User: The target is a FLYWCH-type domain-containing protein from Ditrysia: MLLGLEDPPAVYVPSRTGKALLLHEGYTFYLKNLQSFGRKQWYCSSRDMAGCRADVITAPSKTGDGDILFLVRGRHIHRPPNYYFTPDGKYVRRKDIYHRYR

The starting binder is an antibody Fv: VH: QVQLVQSGAEVKKPGSSVKVSCKASGGTFRRYAFHWVRQAPGQGLEWMGGIAHVLGRIDYNQRFKGRVTITADESTSTAYMELSSLRSEDTAVYYCAREALAVDYDGYLDYWGQGTLVTVSS VL: DIVMTQTPLSLSVTPGQPASISCRSSQSILYGNGPIIVHWYLQKPGQSPQLLIYFTSNRASGVPDRFSGSGSGTDFTLKISRVEAEDVGVYYCMQRDLTQATFGQGTKLEIK

Where do they meet?

Advisor: The complexes are models, so every binding outcome is predicted rather than measured. Numbering runs sequentially along each chain, and binder residues are always marked heavy or light.

The site is mostly strands, with adjoining loops. Target F37 nestles among heavy A33, A52, R57, D59 and L101, while target F70 meets heavy R31, V54, L55 and L101. Salt bridges join heavy R30, D104 and D106 to target D7, R73 and R39, respectively.

User: Does heavy G56E with light R96M help or hurt?

Advisor: It hurts predicted binding badly. Heavy G56 in CDR-H2 only grazes target K62, and light R96 in CDR-L3 hydrogen-bonds to target S36. The variant cannot be placed reliably, so its contacts are unknown. The heavy loop may need glycine's backbone freedom.

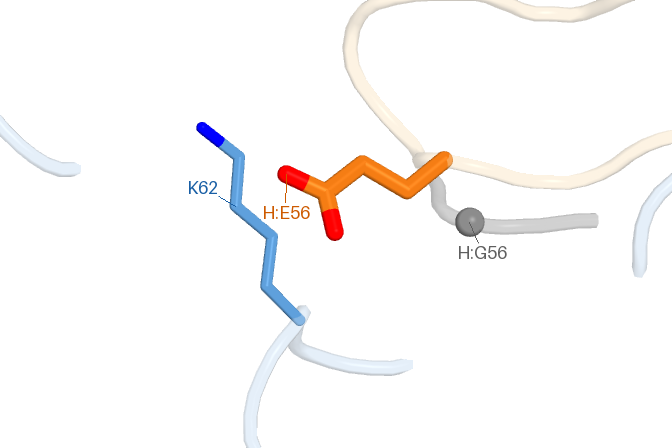
Heavy G56E near target K62, with the old side chain gray, the new one orange and the target blue. Dashes in these pictures mark polar contacts in a single prediction; the text goes by what most predictions agree on, which may be fewer bonds.

User: Do heavy D106M and light R96Q cost us anything in binding?

Advisor: No cost; predicted binding roughly holds. Heavy D106 in CDR-H3 gives up its salt bridge to target R39 and hydrogen bonds to S36, but methionine lies against target Q35 and R39. Light Q96 keeps the bond to target S36. Packing may offset the lost polar contacts, though with no gain the starting design stays.

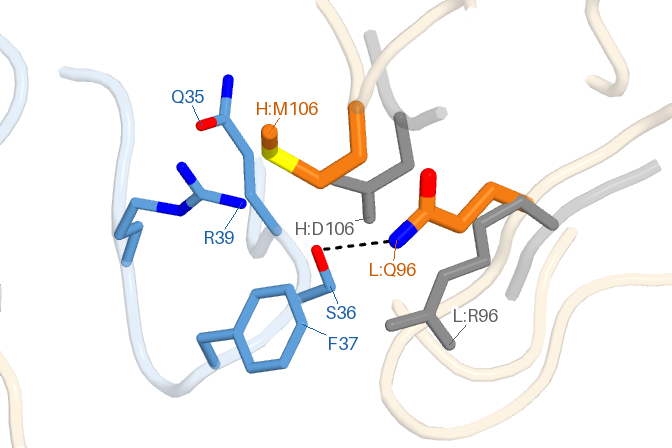
Heavy D106M and light R96Q beside target Q35, S36, F37 and R39.

User: If heavy A33Y and R57M went in, would the complex be more or less stable?

Advisor: Far less stable, by prediction. Heavy A33 in CDR-H1 and heavy R57 in CDR-H2 both touch target F37, and the arginine also reaches target P60. No dependable pose emerges afterward. Tyrosine might crowd target F37, but neither edit is isolated.

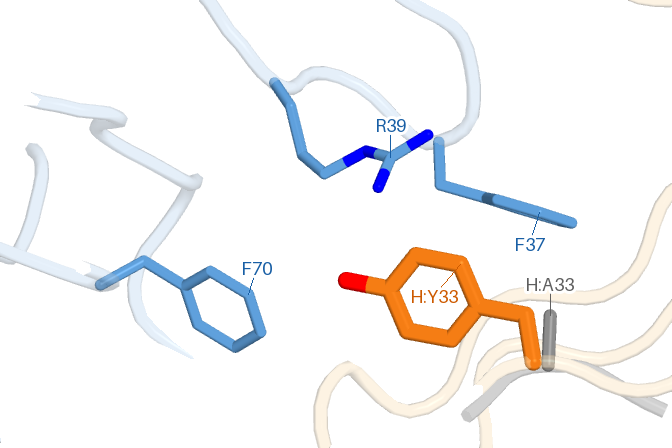
Heavy A33Y with target F37, R39 and F70.

User: Do heavy R30H and R31L help or hurt?

Advisor: They are predicted to hurt. In CDR-H1, heavy R30 pairs with target D7, while heavy R31 rests on target F70 and bonds to its backbone. Neither replacement keeps a steady contact, and the binder shifts. The shorter side chains probably lack arginine's reach and charge.

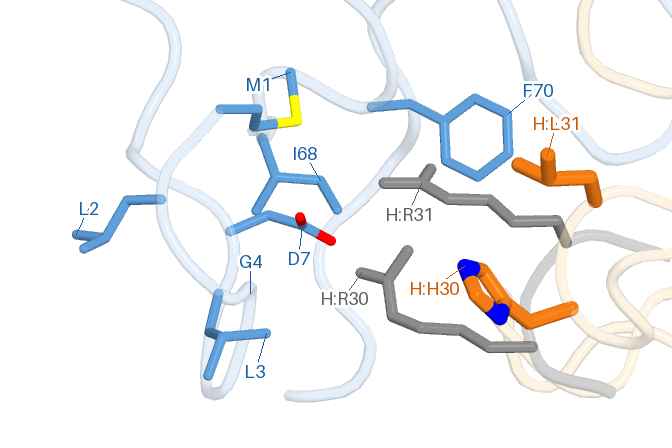
Heavy R30H and R31L near target D7, I68 and F70.

User: Is there a binding cost to heavy E99G with A102S?

Advisor: Yes, a large predicted loss. In CDR-H3, heavy E99 brushes target S36, F37 and R39, while heavy A102 touches target L71 and bonds through its backbone to target R73. The variant has no trustworthy pose to explain the loss, although glycine could loosen the loop.

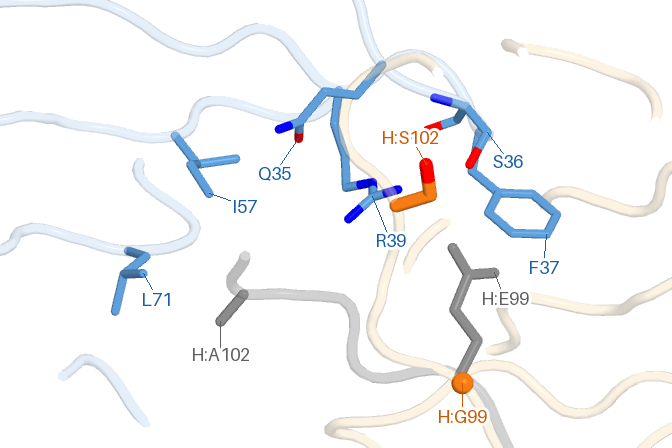
Heavy E99G and A102S laid onto the earlier pose, near target S36, F37, R39 and L71.

User: With heavy D59Y and D106E, would the complex be more or less stable?

Advisor: Much less stable in the prediction. Heavy D59 in CDR-H2 borders target F37, and heavy D106 bonds to target S36 and R39. Where the replacements sit is uncertain. Glutamate keeps the charge, so its extra length, the tyrosine's bulk or both may be responsible.

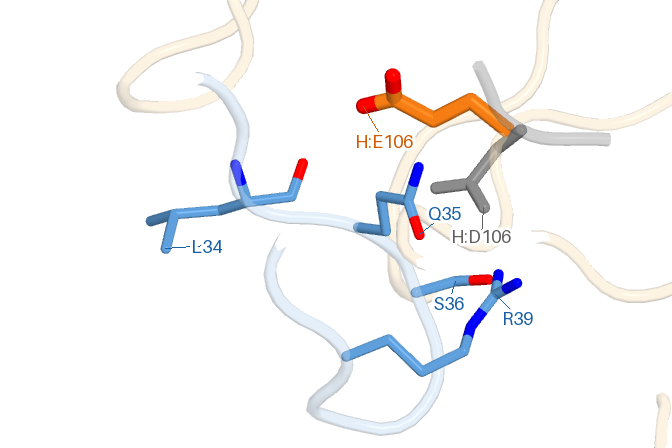
Heavy D106E laid onto the earlier pose, beside target L34, Q35, S36 and R39.

User: Does heavy A52L with light R96M help or hurt?

Advisor: Neither; predicted binding is about the same. Leucine at heavy 52 in CDR-H2 reaches beyond target F37 to R39 and F70, while light M96 loses the hydrogen bond to target S36. That bond looks dispensable here, which casts suspicion on heavy G56E in the earlier pairing. The starting design remains the best so far.

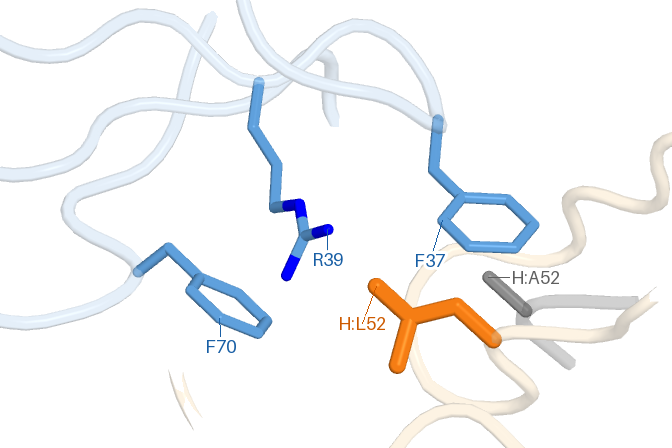
Heavy A52L with target F37, R39 and F70.

User: Do heavy R31Y and light D97S cost us any binding?

Advisor: No, they gain predicted binding. Heavy Y31 loses arginine's backbone bond to target F70 but still lies against that residue, plausibly a good aromatic match. Light D97 in CDR-L3 only skims target S36, and serine makes no lasting contact. Elsewhere, light Y31 and N33 gain bonds to the backbones of target S36 and K32, respectively. Either edit could be responsible, and both carry forward in the best design so far.

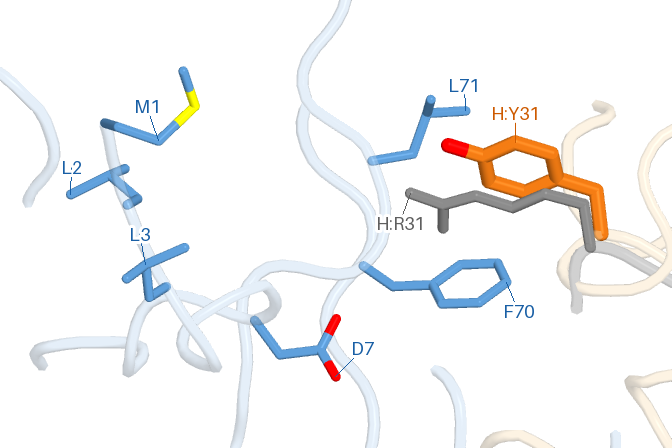
Heavy R31Y near target D7, F70 and L71.

User: If heavy A52L and light L98Q went into that design, would the complex be more or less stable?

Advisor: Less stable, as modelled. Heavy L52 again touches target F37, R39 and F70. Light L98 in CDR-L3 sits against target L34 and Q35, which polar glutamine hardly engages, and heavy L101 loses its backbone bond to target R39. Since heavy A52L is tolerated in another pairing, losing the light leucine is the likelier cause.

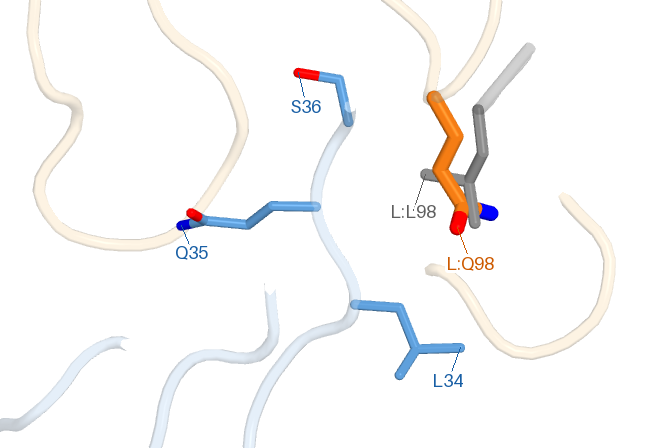
Light L98Q beside target L34, Q35 and S36.

User: Do heavy D106S and light Y31K help or hurt?

Advisor: They hurt predicted binding. Heavy S106 keeps only a hydrogen bond to target R39, losing the salt bridge and the contacts with target Q35 and S36. In CDR-L1, light K31 and N33 no longer bond to the target backbone. Serine may be too small to compensate as methionine seems to, but the light edit could also matter.

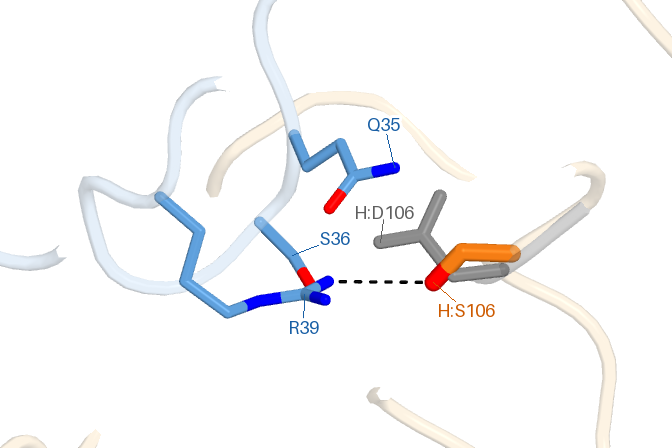
Heavy D106S with target Q35, S36 and R39.

User: Does heavy R30S with A33G cost us anything?

Advisor: Yes, predicted binding falls sharply. Serine cannot form heavy R30's salt bridge to target D7, and glycine removes the methyl group that heavy A33 sets against target F37. Either loss could matter, and the model finds no convincing placement for the variant.

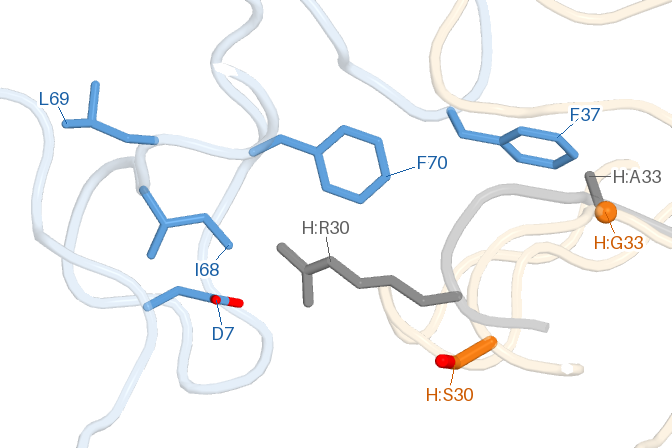
Heavy R30S and A33G near target D7, F37 and F70.

User: Would heavy A52M and R57M make the complex more or less stable?

Advisor: Far less stable, according to the prediction. Heavy M52 reaches the same target residues as leucine does. Heavy M57 still touches target F37 but loses arginine's bond to that backbone and its contact with target P60. Heavy L101 also lets go of target R39. Both variants containing heavy R57M fare badly, suggesting that arginine's long, polar-tipped side chain matters.

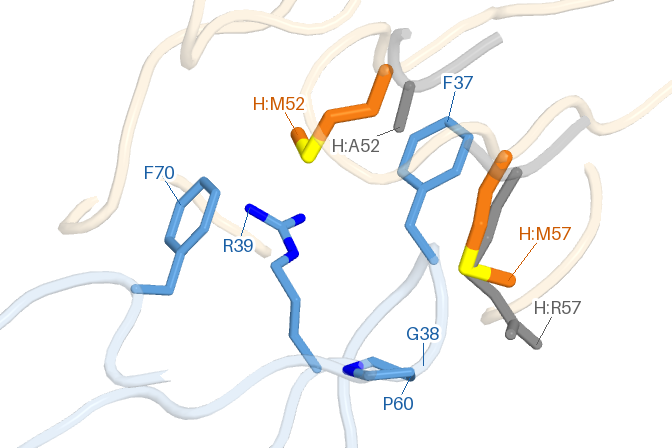
Heavy A52M and R57M among target F37, R39, P60 and F70.

User: Does heavy Y31R with light N33G help or hurt?

Advisor: It is predicted to hurt. The restored heavy R31 touches target F70 and pairs with D7, while glycine at light 33 loses the bond to target K32's backbone. Target R39 trades its contacts with heavy L101 for a salt bridge to heavy E99. This fits a preference for tyrosine at heavy 31 without isolating it.

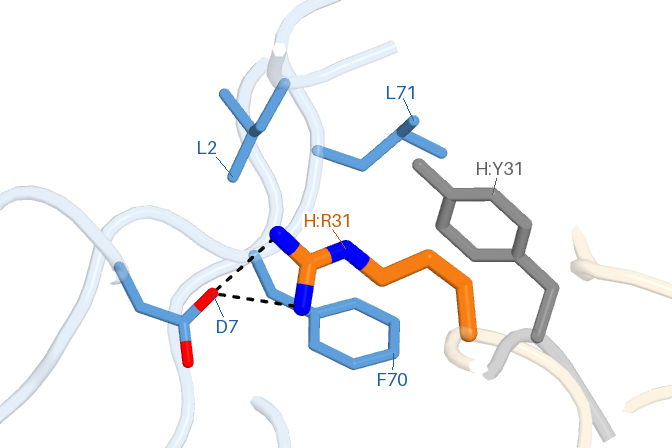
Heavy Y31R with target L2, D7, F70 and L71.

User: Do heavy D104T and D106G cost us binding?

Advisor: Yes, much of the predicted binding is lost. Heavy D104 in CDR-H3 hydrogen-bonds to target Q41 and pairs with R73, whereas threonine merely rests against target Q41. Heavy G106 holds no steady contact. Losing both salt bridges probably outweighs any relief from removing a negative charge near target D55.

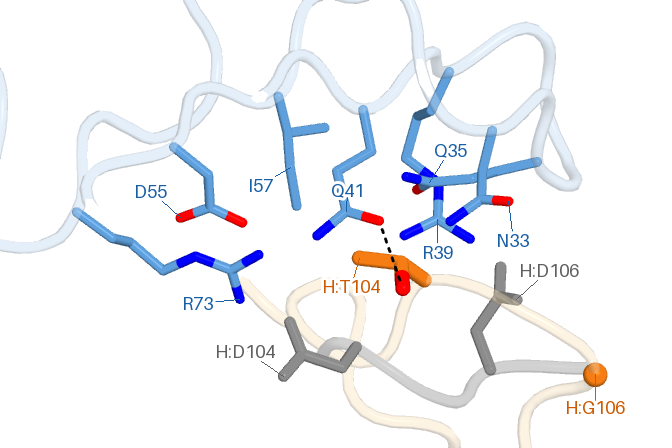
Heavy D104T and D106G near target R39, Q41, D55 and R73.

User: If heavy V54K and L109I went in, would the complex be more or less stable?

Advisor: More stable, by prediction, and both edits carry forward. In the best design so far, heavy V54 in CDR-H2 only grazes target K62 and F70, whereas lysine forms a salt bridge with target E6. Heavy R30 also gains bonds to the backbones of target L69 and F70, though heavy E99 and light Y31 lose theirs to target S36. Heavy 109 in CDR-H3 has no steady target contact before or after. The new charge pair is the likelier explanation, but isoleucine could act indirectly.

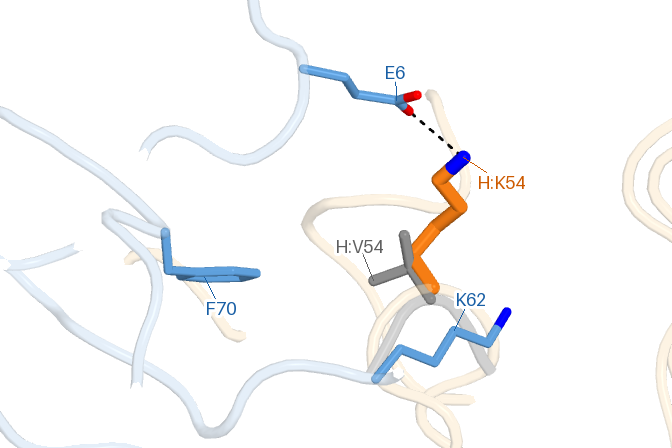
Heavy V54K with target E6, K62 and F70.

User: Which design is best overall?

Advisor: The one carrying heavy R31Y, V54K and L109I with light D97S: VH: QVQLVQSGAEVKKPGSSVKVSCKASGGTFRYYAFHWVRQAPGQGLEWMGGIAHKLGRIDYNQRFKGRVTITADESTSTAYMELSSLRSEDTAVYYCAREALAVDYDGYIDYWGQGTLVTVSS VL: DIVMTQTPLSLSVTPGQPASISCRSSQSILYGNGPIIVHWYLQKPGQSPQLLIYFTSNRASGVPDRFSGSGSGTDFTLKISRVEAEDVGVYYCMQRSLTQATFGQGTKLEIK

Its predicted binding is far better than the starting design's, with moderate confidence in the modelled interface.

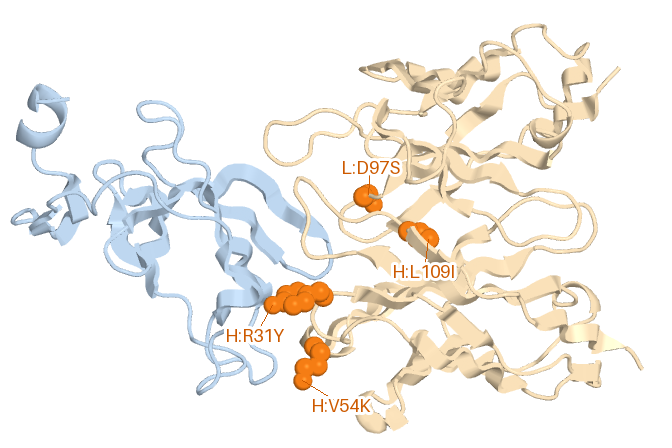
The whole final complex, with the target pale blue, the binder pale orange and side chains that differ from the start as orange spheres.

User: What does this target want from a binder?

Advisor: The predictions favor close packing around target F37 and F70, supplied by alanine at heavy 33, leucines at heavy 55 and 101, tyrosine at heavy 31 and arginine at heavy 57. Light L98 adds nonpolar contact with target L34 and Q35. Around these, they favor complementary charges: heavy R30 and K54 facing target D7 and E6, and heavy D104 and D106 facing target R73 and R39.

There appears to be room for leucine at heavy 52, methionine at heavy 106, and glutamine or methionine at light 96. The predictions argue against tyrosine at heavy 33 or 59, replacing heavy R30, G56 or R57, making light 98 polar, and trimming interface side chains to glycine. Because the edits come in pairs, each single-position preference remains an inference.